# Minibinder replacements against ribosomal protein eS6

The site on archaeal small ribosomal subunit protein eS6 posed a mixed chemical problem: its strands and loops presented hydrophobic side chains among charges and exposed backbone groups. A binder had to cover the former while finding partners for the polar groups it buried.

Target sequence: MPEFKLVISNPENGETYQKEISGNEGNELIGKKIGENIQGETLGLTGYQLTITGGSDSDGIPMRKDIQGPARKKVLVSGGQGFNPTRDGERKRKTVRGSQVSEEITQINMKVSQKGDKDLQELLTPETEAE

Starting helical minibinder, 67 residues: MSKKDLMRVIERAERKAKRHVRRNGLSDRKQRDLIEKLFDWADIYFDQGDARKQIILSLDQKIRKYR

All structures were predicted, and every effect came from comparing computed interfaces, not from measurement. Each mutant was built on the running best, initially the starting design.

## L57A

The L57A mutant was set against the running best, and its predicted binding was inferior. Binder Leu57, on helix 3, had rested against target Val7 and Gln18. Alanine was probably too short to cover these strand residues, and the mutant could not be placed reliably.

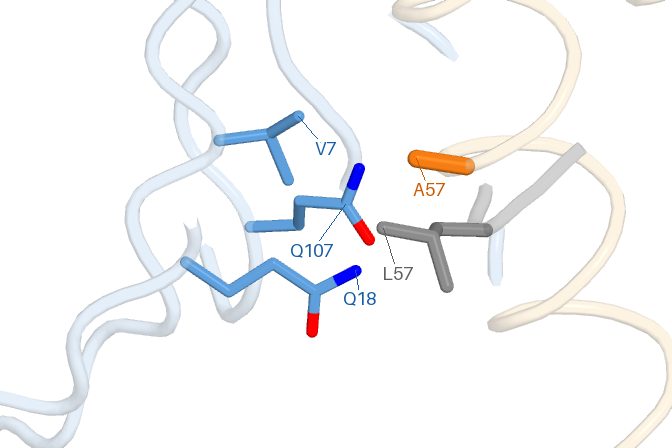
L57A with target Val7, Gln18 and Gln107, showing the old side chain in gray, the new in orange and target residues in blue. Each close-up shows one of several predicted models, with close polar atoms joined by dashes; the text follows the consensus of the predictions, so the two can differ.

## F39L and D47P

Together, F39L and D47P seemed to hurt predicted binding badly. On binder helix 2, Phe39 had met target Phe83, and Asp47 had met target Gln81. No dependable pose remained. Leucine gave up an aromatic ring and proline may have distorted the helix, but their effects were not separated.

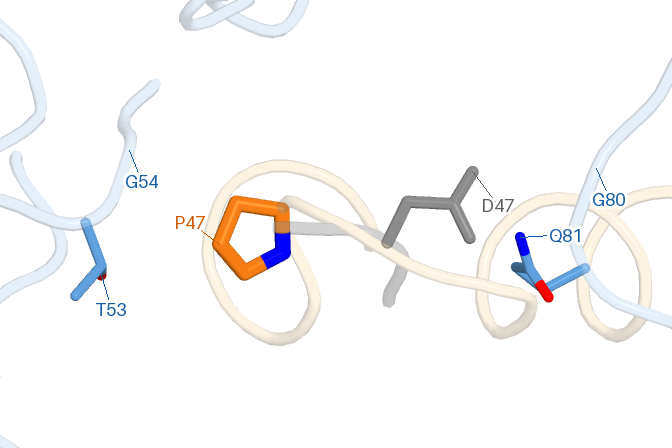
D47P, overlaid on the earlier pose, with target Gly80 and Gln81.

## F39W

For F39W, the prediction was essentially no change in affinity, and phenylalanine stayed. Tryptophan kept the contact with target Phe83 and reached the adjacent Gly82, suggesting that this loop accepted a larger ring without rewarding it.

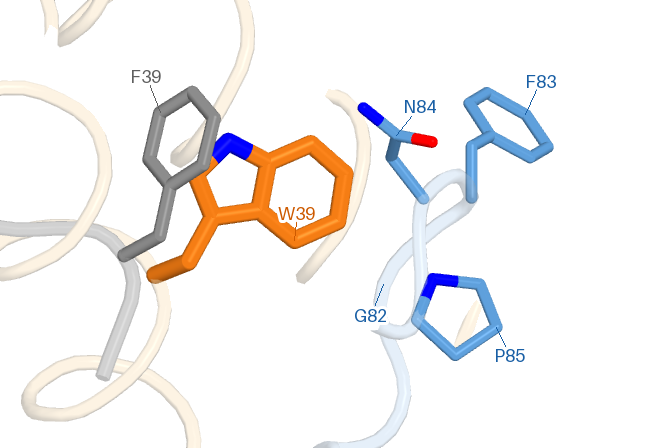
F39W beside target Gly82, Phe83 and Asn84.

## K3A, D43G and D50L

Against the running best, the mutant with K3A, D43G and D50L was far inferior in modelled binding. Binder Lys3 had only grazed the target, but Asp43 had touched target Gly80, and loop residue Asp50 had hydrogen-bonded to target Thr53 and Asn109. A leucine side chain cannot make those bonds, and glycine may have loosened helix 2. Either could explain why no convincing complex emerged.

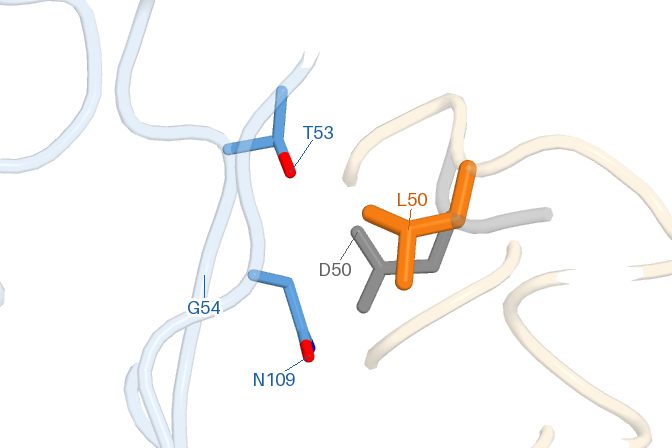
D50L with target Thr53, Gly54 and Asn109.

## A51L and K65R

The pair A51L and K65R appeared to weaken predicted binding. Binder Ala51 had brushed target Ser9 and Thr16, while binder Lys65 had hydrogen-bonded to the backbone of target Ser58. Leucine may have crowded the binder's loop, though the mutant's uncertain placement left the cause open.

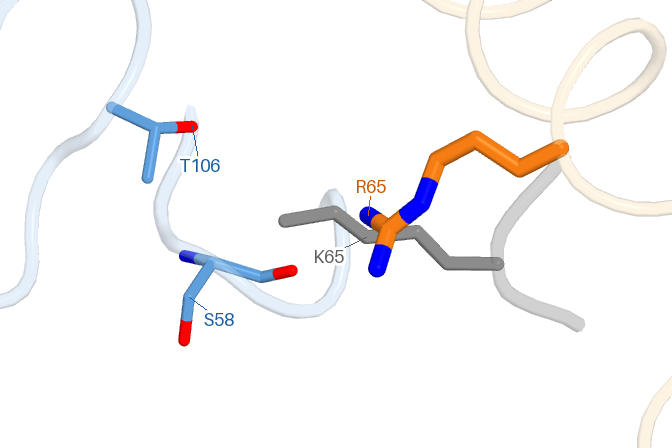
K65R, overlaid on the earlier pose, near target Ser58 and Thr106.

## M7I, D50H and Q54P

The predicted outcome of M7I, D50H and Q54P was a loss of affinity. Binder Gln54 had hydrogen-bonded to the backbone of target Val7 and Met110, and proline removed its amide while probably straining helix 3. With no reliable pose, blame could also lie with binder Met7, which had touched target Phe83, or with the loss of binder Asp50.

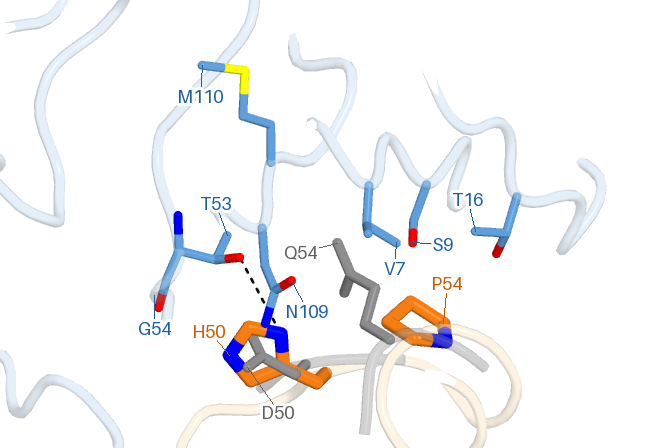
Q54P and D50H with target Val7, Thr53, Asn109 and Met110.

## L57K

Compared with the running best, L57K was computed to bind far more weakly. It put a charge where binder Leu57 had covered target Val7, and no settled pose resulted. Taken with the alanine mutant, this suggested that the position needed both bulk and hydrophobicity.

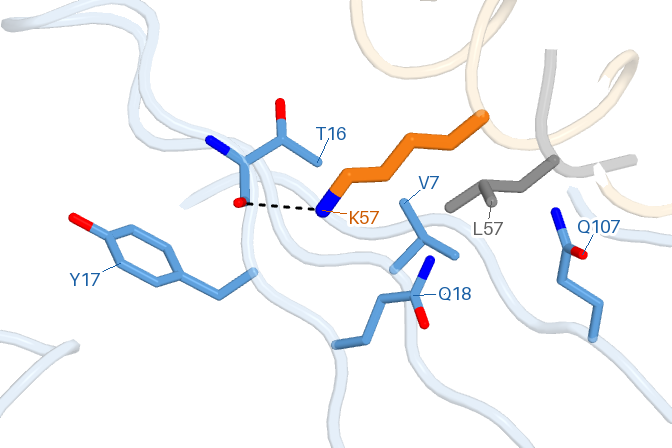
L57K with target Val7, Thr16 and Gln18.

## K53L

K53L seemed to hurt modelled binding. Binder Lys53, on helix 3, had lain against target Thr16. Leucine could plausibly do the same, so that contact did not explain the loss or the mutant's uncertain placement.

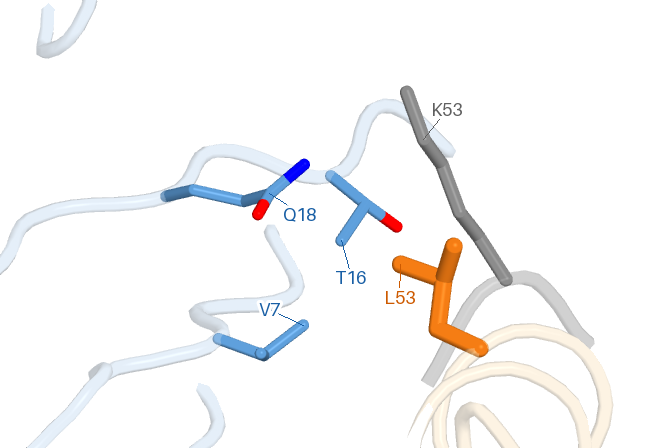
K53L, overlaid on the earlier pose, with target Val7, Thr16 and Gln18.

## K65H

For K65H, predicted affinity was about unchanged, and the replacement was not kept. Binder His65 lost the hydrogen bond to the backbone of target Ser58 and found no lasting partner. That bond therefore probably contributed little.

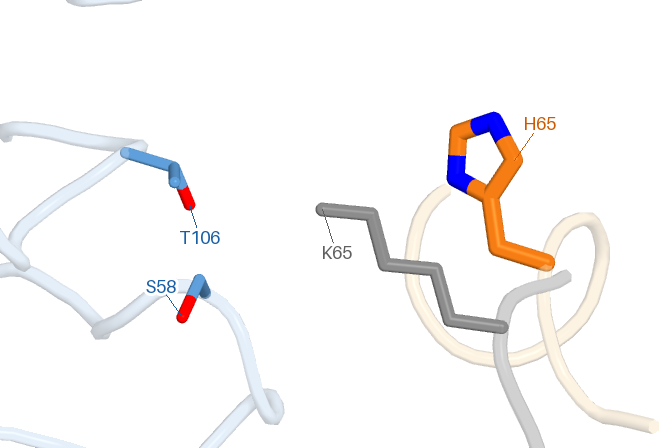
K65H near target Ser58 and Thr106.

## S58Y

Set against the running best, S58Y was far inferior in predicted binding. Binder Ser58, on helix 3, had hydrogen-bonded to target Gln107. The tyrosine mutant had no trustworthy pose, probably because the ring was too large for the space.

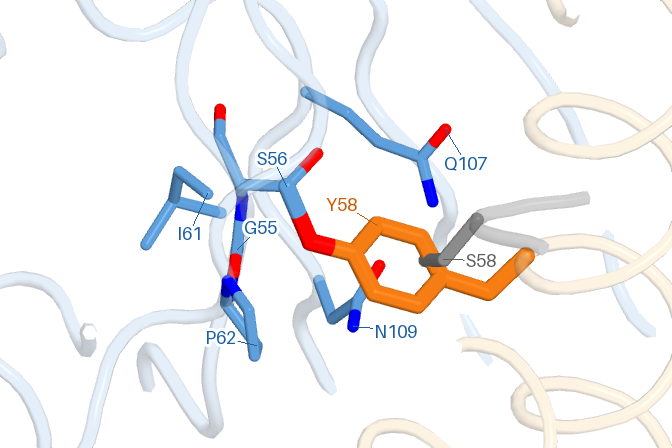
S58Y with target Ser56, Pro62, Gln107 and Asn109.

## E36R, I44V and A51L

Combined, E36R, I44V and A51L appeared to harm predicted binding. Binder Glu36 had formed salt bridges with target Lys92 and Lys94, which arginine would be expected to repel. Valine shortened binder Ile44 where it had met target Pro62 and Arg64, and leucine again enlarged the binder's loop. The complex was poorly defined, and no single cause was isolated.

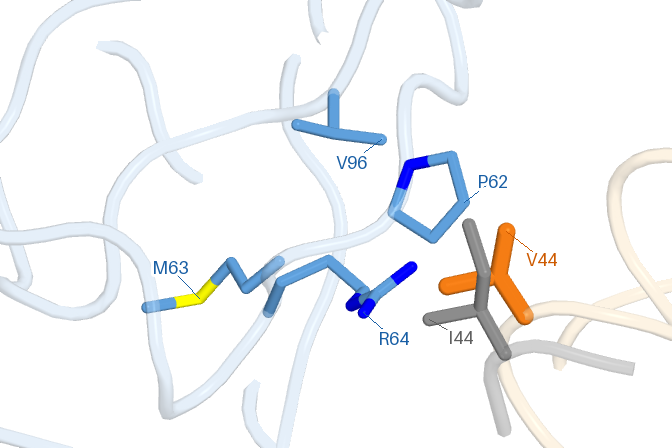
I44V with target Pro62, Arg64 and Val96.

## K62A

The predicted outcome of K62A was a large gain of affinity, making it the running best. Binder Lys62 had only skimmed target Asp59, and alanine lightly touched target Gly60. New hydrogen bonds joined binder Asp40 to target Asn84 and binder Ser58 to target Asn109. Removing a long side chain may have let helix 3 settle against the target loop, although the local contacts hardly explained so large an effect.

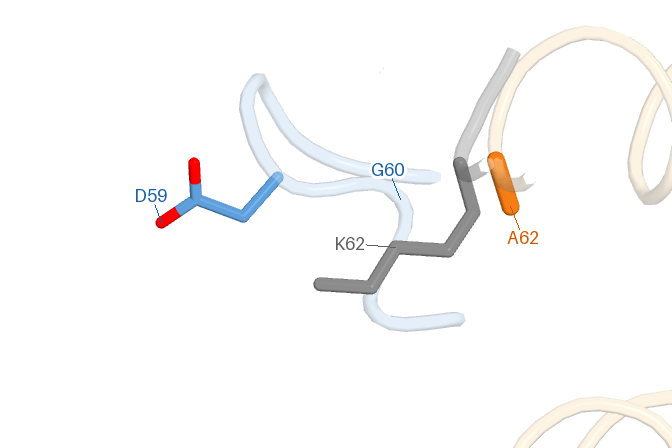
K62A beside target Asp59 and Gly60.

## Y45H

The Y45H mutant was practically indistinguishable from the new running best in predicted binding, and was not carried forward. Either ring lay against target Pro62. Hydrogen bonds gained along binder helix 3 may have offset the contacts that binder Ile10 and Phe39 lost with target Phe83.

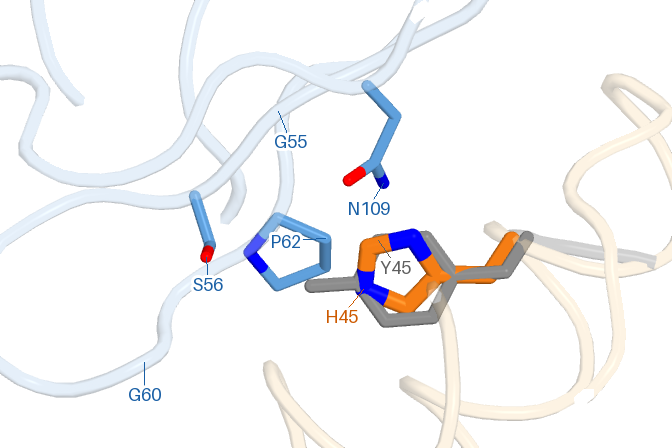
Y45H with target Ser56, Gly60 and Pro62.

## D50N and S58G

D50N with S58G seemed to help predicted binding, and both joined K62A in the running best. Binder Asn50 kept the hydrogen bonds to target Thr53 and Asn109 and added one to the Thr53 backbone, plausibly because an amide can donate as well as accept. Binder Gly58 surrendered serine's bonds to target Gln107 and Asn109, while binder Gln54 and Gln61 gained bonds nearby. Neither replacement was tested alone.

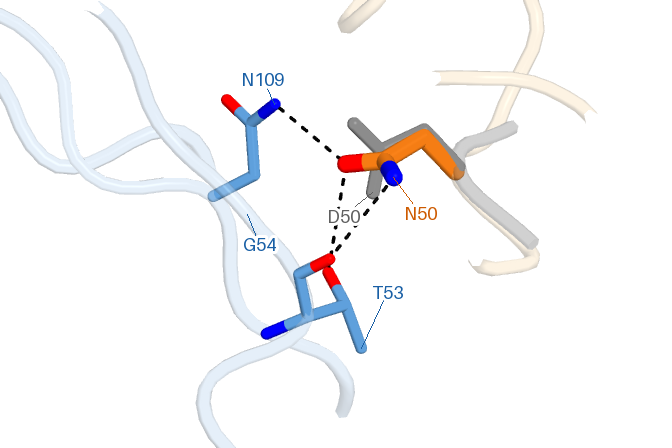
D50N with target Thr53, Gly54 and Asn109.

## R32V, Q54A and L57Y

For R32V, Q54A and L57Y, the prediction was a large loss of affinity. Binder Arg32 had made no consistent contact, so the other replacements were likelier reasons why no credible pose remained. Alanine removed the amide that had bonded to the target backbone at Val7 and Met110, and tyrosine may have fitted poorly over target Val7.

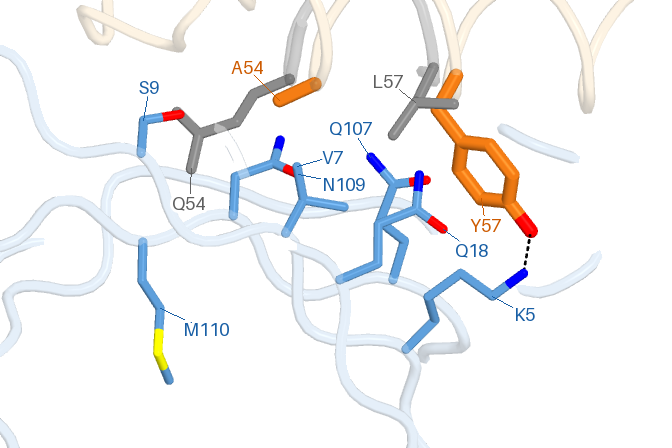
Q54A and L57Y with target Val7, Gln18, Asn109 and Met110.

## K37I, D40V and K53L

The mutant with K37I, D40V and K53L was superior to the running best in predicted binding, and all three were kept. Binder Ile37 leaned on target Lys94, whereas the original lysine had lacked a stable partner. Binder Val40 traded a salt bridge with that same Lys94 for contact with target Val77, and binder Trp41 gained a hydrogen bond to the backbone of target Thr95.

Binder Leu53 still touched target Thr16. Since K53L alone had ranked worse earlier, the gain probably came from hydrophobic packing on helix 2, though leucine may have behaved differently in this background.

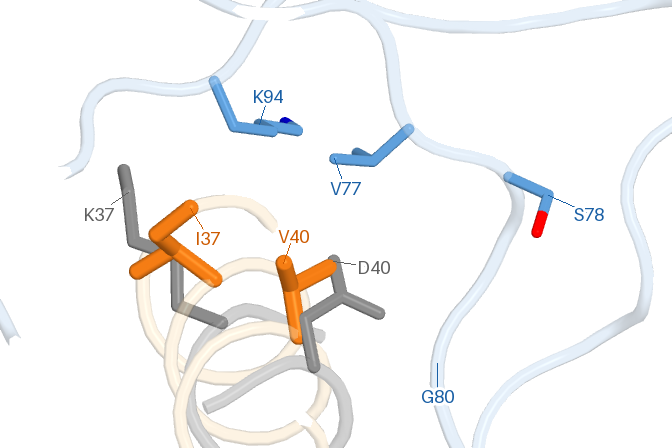
D40V and K37I with target Val77 and Lys94.

## K37I, D40V, D50N, K53L, S58G and K62A combined

The overall best design carried these six replacements. Its interface was modelled with confidence, and its predicted binding was far better than the starting design's.

Final sequence: MSKKDLMRVIERAERKAKRHVRRNGLSDRKQRDLIEILFVWADIYFDQGNARLQIILGLDQAIRKYR

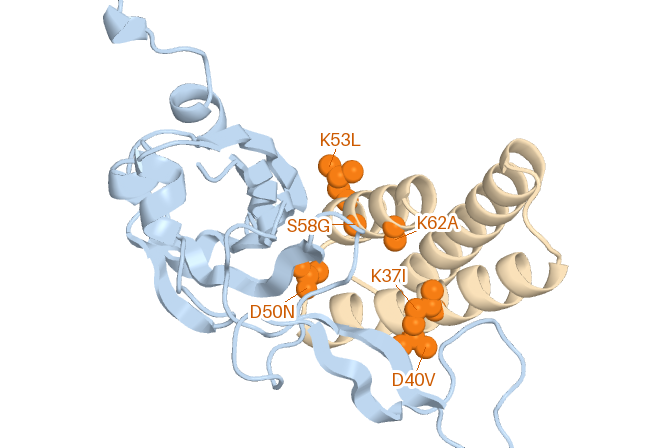
The final complex, with the target pale blue, the binder pale orange and side chains that differ from the start as orange spheres.

## What the predictions favored

On binder helix 2, the predictions favored an acidic Glu36 facing target Lys92 and Lys94, with hydrophobic residues at 37 and 40. Binder Trp41, Ile44 and a ring at 45 surrounded target Pro62, and either phenylalanine or tryptophan at 39 suited target Phe83. The amides of binder Gln48, Asn50 and Gln54 bonded to the target backbone, although their individual contributions were not isolated.

The clearest preferences lay on binder helix 3: leucine at 57 over target Val7, a small residue at 58 and alanine at 62. The replacements to avoid were alanine or lysine at 57 and a bulky ring at 58. With less certainty, because they came in groups, the predictions also disfavored helical prolines, charge reversal at 36, leucine at 50 and loss of the amide at 54.